The binder covers a patch on the PTS system transporter subunit IIA where a long loop lies beside a largely nonpolar helix, with charged side chains around the rim. The starting design lays two helices across this surface.

Target sequence: MNNVANFVDVVTAFDIDADSKEEAIKAVITKLDAAGKLLDKEKFQADVFAREAELPTYIGFGFGLPHSQSDYVKDATIGIGKLTHPVEWNDGKKADFIFLIAVPYGGKENTHLKILANLSRLLMHDDFRDKLRSTSETEVRDLLMASQNPHRSE

Starting binder sequence: NKSSSGGGGEEEEELERLRRRLRERAKWVYNIYLLDAIKSIPSMTKEEDYEEVLRNLREFEEMLKAL

A model of the two together, with the target as the first chain:
């Protein structure tokens, strides 16, 4: 049995008081930078905004998945942002929960694709979404760390 | 049998709107994932990389059929 673990660190940013998608994304990126995960905060931010402009990352149910595979990421990381109130994400759709995915080039192949697929799969389930919204900042980190191993808890 | 009832029209219409909305959101997840998968093709050097992407897309498609 092959157990390929794609564990990336998780950084949390709860109680974000932002008035826009851009402010919310910046708040999460600031936490990633403070945790030593970025090589250049402003350039990574530009990469995330460039990807967001291609196709807004609203995936339903109040969740946004801003992300970039970028030269300015040191360590692959997921930033979990929870906003104090919803903000516009796409064409009238609002989000108050963010999964910001930062992945460097040259790491394990398809890491960001695995993260995107796993999160999209999990977020389709009502019970998982309810758990996310009711879980403390510390516990949600553990929940997300465990969810990165798609064959372990099935 | 709801096909024989006029009263079922309003309930069926709401179910159809909900079904379309959920389908659109699931297709959105496909579009996000597919866009990023396409951008990753230049760095894919092994058959396993492509097989994983195709497997995930098939899984998302099966999830849509269950709605």
């Amino acid at each position: 049995m092959n157990n390929v673990a794609n564990f990336v660190d998780v950084v949390t940013a709860f109680d974000i008081d932002a008035d826009s998608k851009e402010e919310a994304i910046k708040a999460v990126i600031t936490k990633l930078d403070a945790a030593g995960k970025l090589l250049d905060k402003e350039k990574f931010q530009a990469d995330v905004f460039a990807r967001e402009a291609e196709l807004p990352t609203y995936i339903g149910f109040g969740f946004g998945l801003p992300h970039s595979q970028s030269d300015y990421v040191k360590d692959a990381t997921i930033g979990i942002g929870k906003l104090t109130h919803p903000v516009e994400w796409n064409d009238g759709k609002k989000a108050d929960f963010i999964f910001l995915i930062a992945v460097p080039y040259g790491g394990k192949e398809n890491t960001h694709l695995k993260i995107l697929a796993n999160l999209s799969r999990l977020l389709m389930h009502d019970d998982f979404r309810d758990k996310l919204r009711s879980t403390s900042e510390t516990e949600v980190r553990d929940l997300l760390m465990a969810s990165q191993n798609p064959h372990r808890s099935e | 049998n709801k096909s024989s009832s006029g009263g079922g029209g309003e309930e069926e219409e709401e179910l159809e709107r909900l079904r379309r909305r959920l389908r659109e959101r699931a297709k959105w997840v496909y579009n996000i994932y597919l866009l990023d998968a396409i951008k990753s093709i230049p760095s894919m050097t092994k058959e396993e990389d492509y097989e994983e992407v195709l497997r995930n897309l098939r899984e998302f498609e099966e999830m849509l059929k269950a709605l």

All structures and effects on binding here come from prediction, and none has been measured. Each candidate is built on, and compared with, the best design so far, called the template.

## Candidate 1

Y33F/D49N gives a predicted loss, with no reliable binding pose. In the template, binder Tyr33 rests on target Leu113 and Ala117, while binder Asp49 sits near the like-charged target Glu109. Neutralizing Asp49 should ease repulsion, so the missing tyrosine hydroxyl is a suspect, though the two effects cannot be separated.

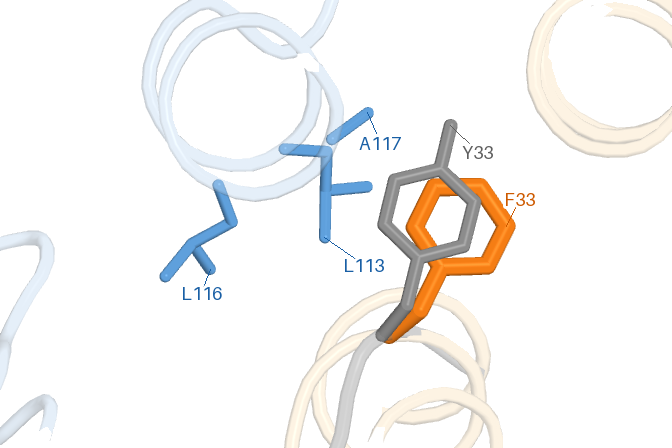
Y33F beside target Leu113, Leu116 and Ala117, with the old side chain gray, the new one orange and target residues blue. The close-ups each come from a single predicted structure, whose polar contacts are dashed; the text follows the consensus of the predictions, so the two can differ.

## Candidate 2

L22E/D36K/S40G/F60N also brings a predicted loss, and its placement is uncertain. Binder Asp36 normally forms a salt bridge with target Arg51 and a hydrogen bond with His67; lysine would put positive charge against that arginine. The binder also gives up Ser40's hydrogen bond to target His112 and Phe60's ring against the target helix.

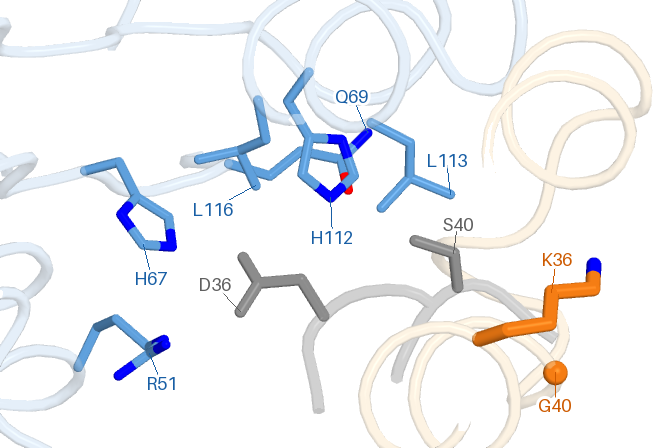
D36K and S40G, laid onto the template's pose, near target Arg51, His67 and His112.

## Candidate 3

W28N/L35H yields a predicted gain and becomes the template. Binder Leu35 only grazed target Arg51, Glu54 and Leu55, whereas histidine lies against them and hydrogen-bonds to Glu54, plausibly a better match for this charged rim. At binder position 28, the smaller asparagine gives up target Tyr58 but keeps Ile59. Either mutation could be responsible.

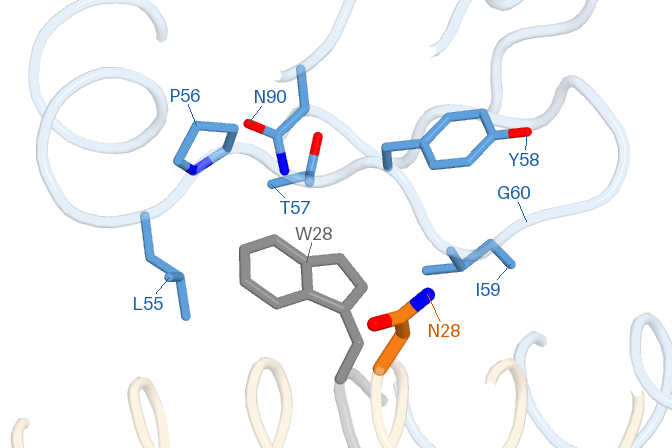
W28N beside target Tyr58 and Ile59.

## Candidate 4

V29I/I41F/S43K leaves predicted binding essentially unchanged, and the template stays. Binder Ile29 keeps valine's contacts with target Ile59 and Ser120 and adds Met124, but binder Phe60 loses touch with Ser120. Binder Phe41 makes no lasting contact, and Lys43 only brushes the target.

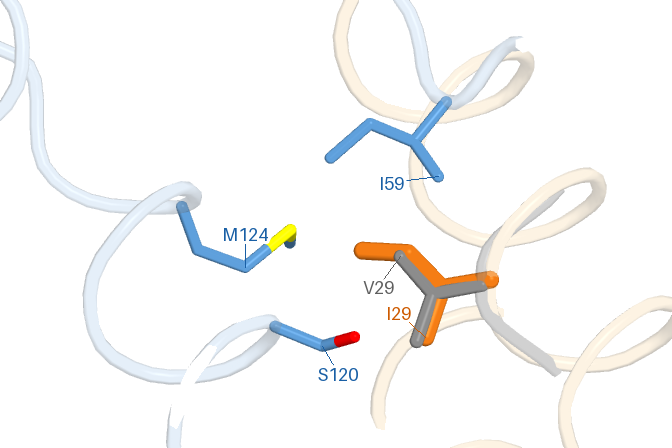
V29I among target Ile59, Ser120 and Met124.

## Candidate 5

With E52D/N56S comes a predicted loss. Both side chains shorten. Binder Asp52 forms a salt bridge with target Lys114, on which the glutamate rested, but Ser56 lacks asparagine's hydrogen bond to target Arg121. Binder Glu59 also stops packing against that arginine, so a weaker hold there may be the cause.

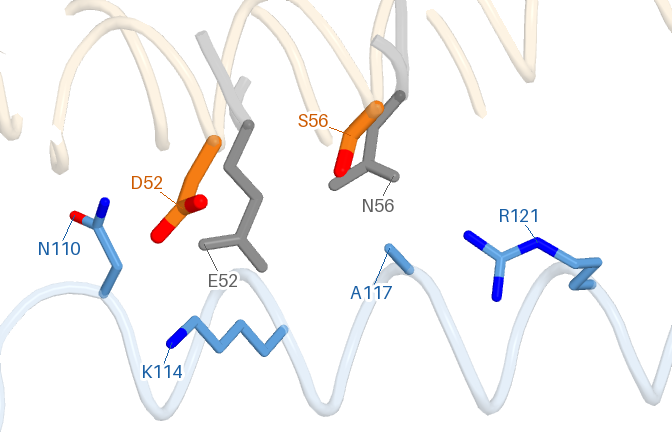
N56S and E52D near target Lys114, Ala117 and Arg121.

## Candidate 6

D36P/K39R produces a large predicted loss and no dependable pose. Proline removes the binder carboxylate that engages target Arg51 and His67, and it tends to disrupt helices. Binder Arg39 keeps the charge with which lysine paired with target Glu54, making proline the likelier culprit.

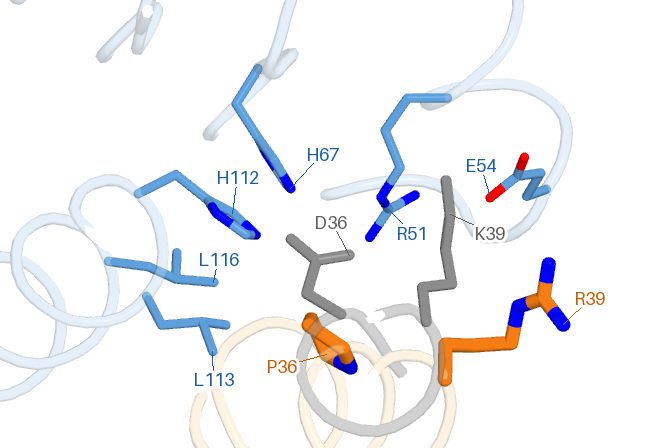
D36P and K39R, laid onto the template's pose, near target Arg51, Glu54 and His67.

## Candidate 7

For E24Q/A26G/K39E, the predicted loss is again large, and the binder finds no convincing position. Reversing the charge of binder Lys39 would turn its salt bridge with target Glu54 into repulsion. Binder positions 24 and 26 had only glancing contacts, although glycine may also loosen the helix.

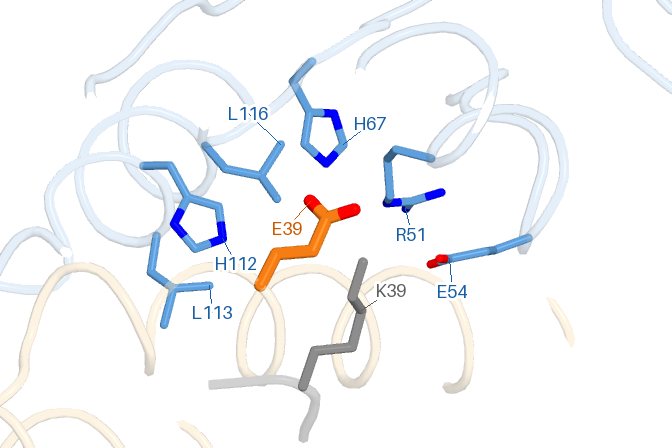
K39E, laid onto the template's pose, near target Arg51 and Glu54.

## Candidate 8

L22P/E24L/I32L/D36S results in a predicted loss. Binder Ser36 keeps the hydrogen bond to target His67 but cannot form aspartate's salt bridge with Arg51. Binder Leu32 extends its packing from target Thr57 to Leu65 and Leu116, apparently too little to offset the missing charge or a proline within the helix.

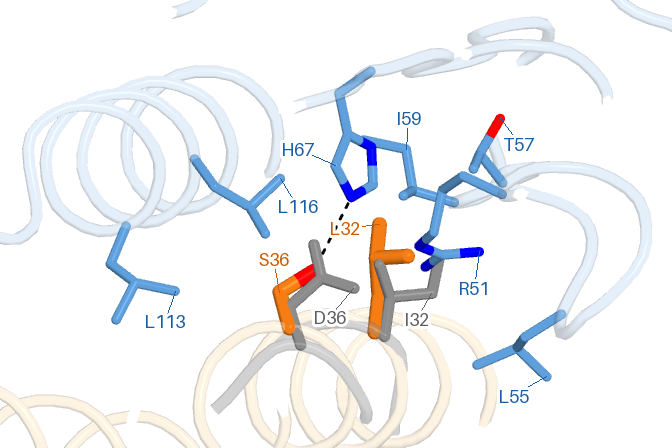
I32L and D36S near target Arg51, Thr57, His67 and Leu116.

## Candidate 9

A large predicted loss follows V29N/E59F/F60N, with no trustworthy pose. Polar asparagines replace binder Val29 and Phe60, which covered target Ile59, Ala117 and Ser120, probably weakening the hydrophobic center. Binder Glu59's salt bridge to target Arg121 is forfeited too.

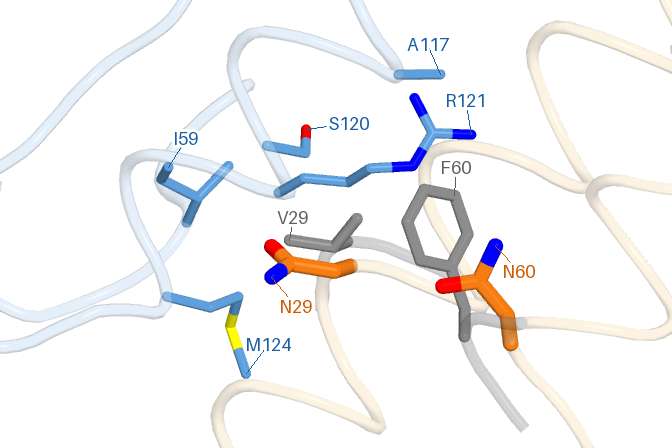
V29N and F60N, laid onto the template's pose, near target Ile59, Ala117 and Ser120.

## Candidate 10

R25M/E47T/E61R delivers a large predicted gain and is the new template. Binder Arg25 lay against target Gly60, Phe61 and Met124. Methionine, flexible and uncharged, nestles among Ile59, Phe61, Leu123 and Met124, which likely suits this greasy pocket better.

Nearby, binder Arg21 now touches target Phe61, and binder Asn28 hydrogen-bonds to the backbone of target Ile59. The other two mutations make no lasting contact but could help indirectly.

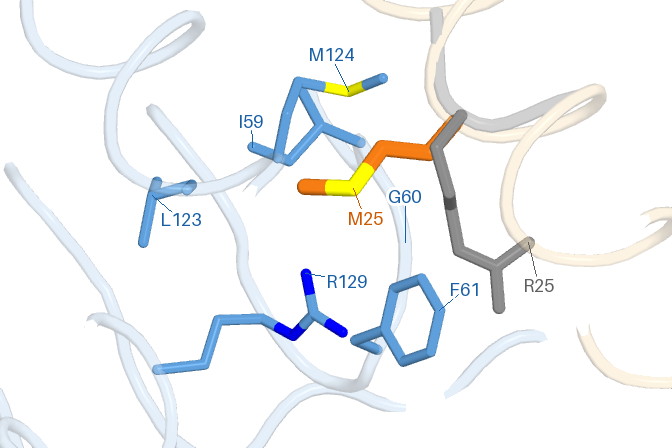
R25M among target Ile59, Phe61, Leu123 and Met124.

## Candidate 11

A37W/T45L/E59K leads to a large predicted loss. Binder Trp37 touches only target Leu113, as alanine did, and its bulk may crowd the interface. The binder's light contacts from position 45 to target Glu109 and from position 59 to target Arg121 vanish, the latter perhaps because lysine repels arginine.

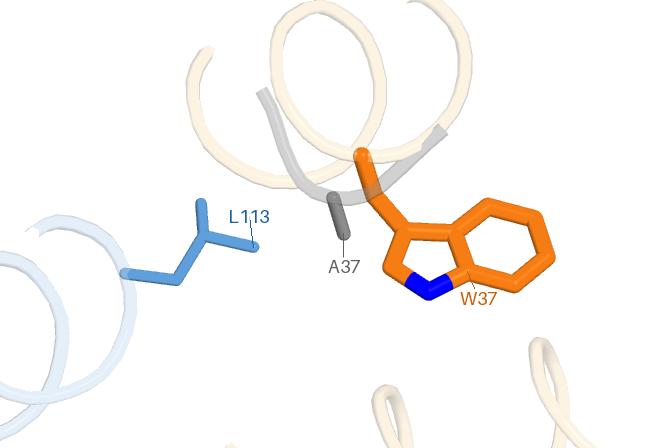
A37W beside target Leu113.

## Candidate 12

R21E/Y33I/F60I incurs a large predicted loss. Binder Glu21 still meets target Phe61, but both isoleucines cover less than the rings they replace. Binder Ile33 loses target Leu113, and binder Ile60 leaves target Ala117 and Ser120, merely grazing Met124. Hydrophobicity without the right shape seems insufficient here.

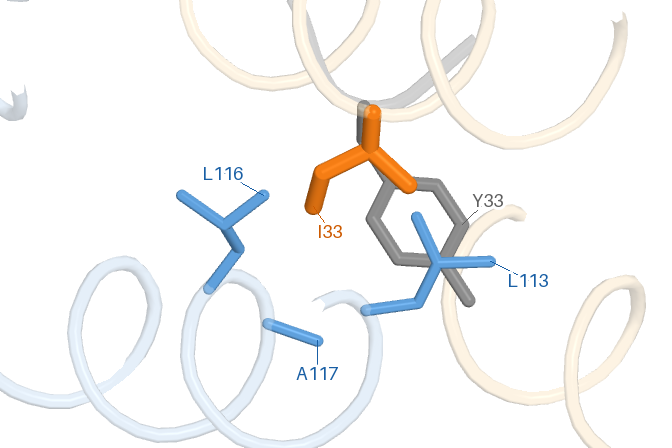
Y33I beside target Leu113, Leu116 and Ala117.

## Candidate 13

R21E/V29I/Y33M/M63E likewise shows a large predicted loss. Binder Met33 keeps target Leu116 but loses Leu113 and Ala117, again suggesting that tyrosine fits best. Binder Glu63 trades methionine's packing on target Met124 for a salt bridge with Arg121. Binder positions 21 and 29 retain their partners.

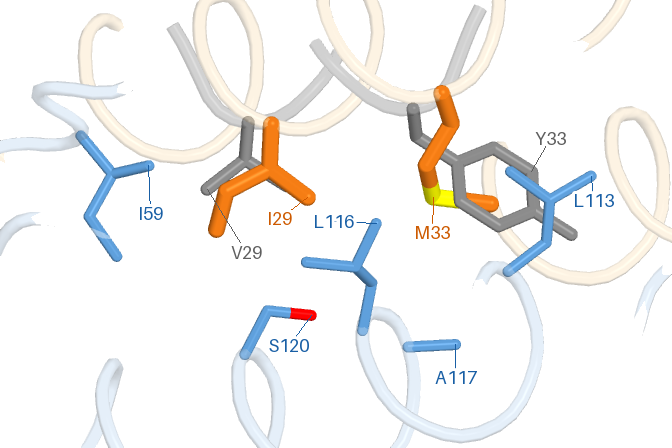
Y33M and V29I near target Ile59, Leu113, Leu116 and Ala117.

## Candidate 14

R21N/N31M/H35F/E52D is predicted to be about neutral and is not kept. Binder Phe35 covers target Arg51, Glu54 and Leu55 without histidine's hydrogen bond, so a ring may be enough there. Binder Asp52 loses glutamate's salt bridge to target Lys114, while binder positions 21 and 31 keep their contacts.

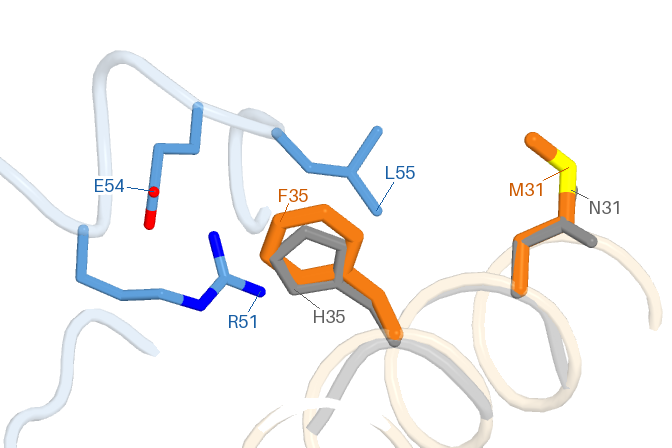
H35F and N31M near target Arg51, Glu54 and Leu55.

## Candidate 15

V29I/I38K/S43K/Y50K achieves a predicted gain and takes over as template. Binder Ile29 adds target Met124, and Lys43 brushes target Glu109; the other new lysines have no lasting partner. Elsewhere, binder Leu18, Glu52 and Val53 pick up target Phe61, Asn110 and Leu113, respectively, while binder Ser40's hydrogen bond disappears. Since V29I and S43K also appeared in neutral candidate 4, the contacts do not pinpoint the cause.

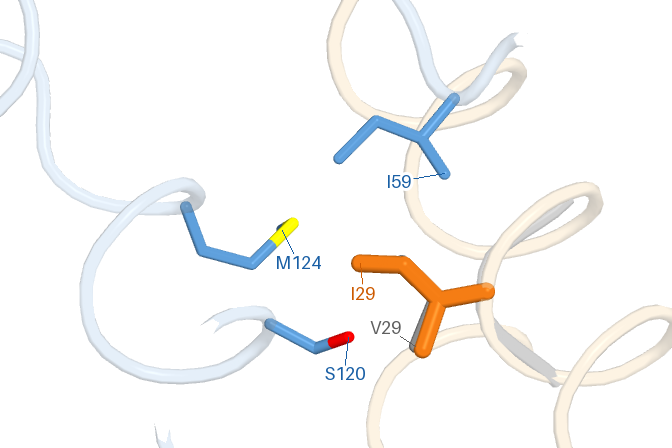
V29I among target Ile59, Ser120 and Met124.

## Candidate 16

N31F/I32W/D36W causes a large predicted loss and leaves the pose unresolved. Bulky rings may not fit where binder Ile32 met target Thr57 and binder Asp36 engaged target Arg51 and His67. That salt bridge is once more sacrificed.

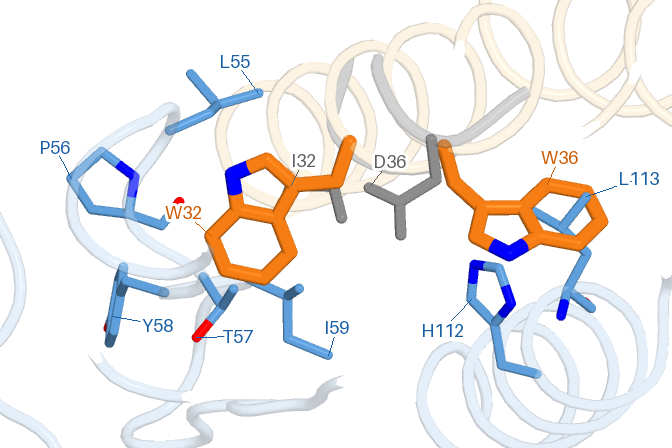
I32W and D36W, laid onto the template's pose, near target Thr57, Tyr58 and His112.

## Candidate 17

L22H/N31K/I32L makes little predicted difference, so the template stands. Binder His22 stays on target Phe61 and adds a hydrogen bond to Asp126. Binder Leu32 again reaches target Leu65 and Leu116, and binder Lys31 still just skims target Leu55. Extra contacts do not guarantee a predicted gain.

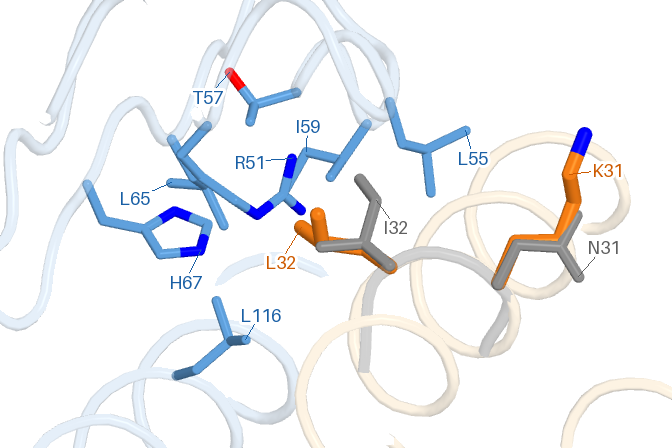
I32L and N31K near target Leu55, Thr57, Leu65 and Leu116.

## What the target favors

The best design is candidate 15, which also carries the mutations of candidates 3 and 10. It shows a large predicted gain over the start, with a confidently modelled interface.

Final binder sequence: NKSSSGGGGEEEEELERLRRRLREMAKNIYNIYLHDAKKSIPKMTKTEDKEEVLRNLREFREMLKAL

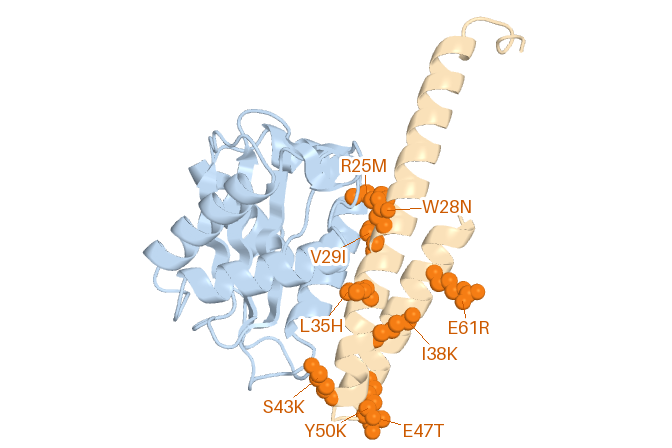
The final complex, with the target pale blue, the binder pale orange and side chains that differ from the start as orange spheres.

Mutations always came in groups, so preferences at single positions are inferences. The predictions favor a hydrophobic center: binder Met25 in the pocket by target Phe61 and Leu123, valine or isoleucine at binder position 29, and binder Tyr33 and Phe60 against the target helix around Ala117. Binder position 32 appears to accept isoleucine or leucine, and a small polar residue at 28 can bond to the target loop's backbone.

Around the rim, they favor matched polar partners: binder Asp36 for target Arg51 and His67, binder Lys39 for target Glu54, and binder Asn56 and Glu59 for target Arg121. Histidine or phenylalanine suits binder position 35.

They disfavor replacing binder Asp36, Tyr33 or Phe60, reversing rim charges, putting proline or glycine within the binder's first helix, and forcing tryptophan into its positions 32, 36 or 37.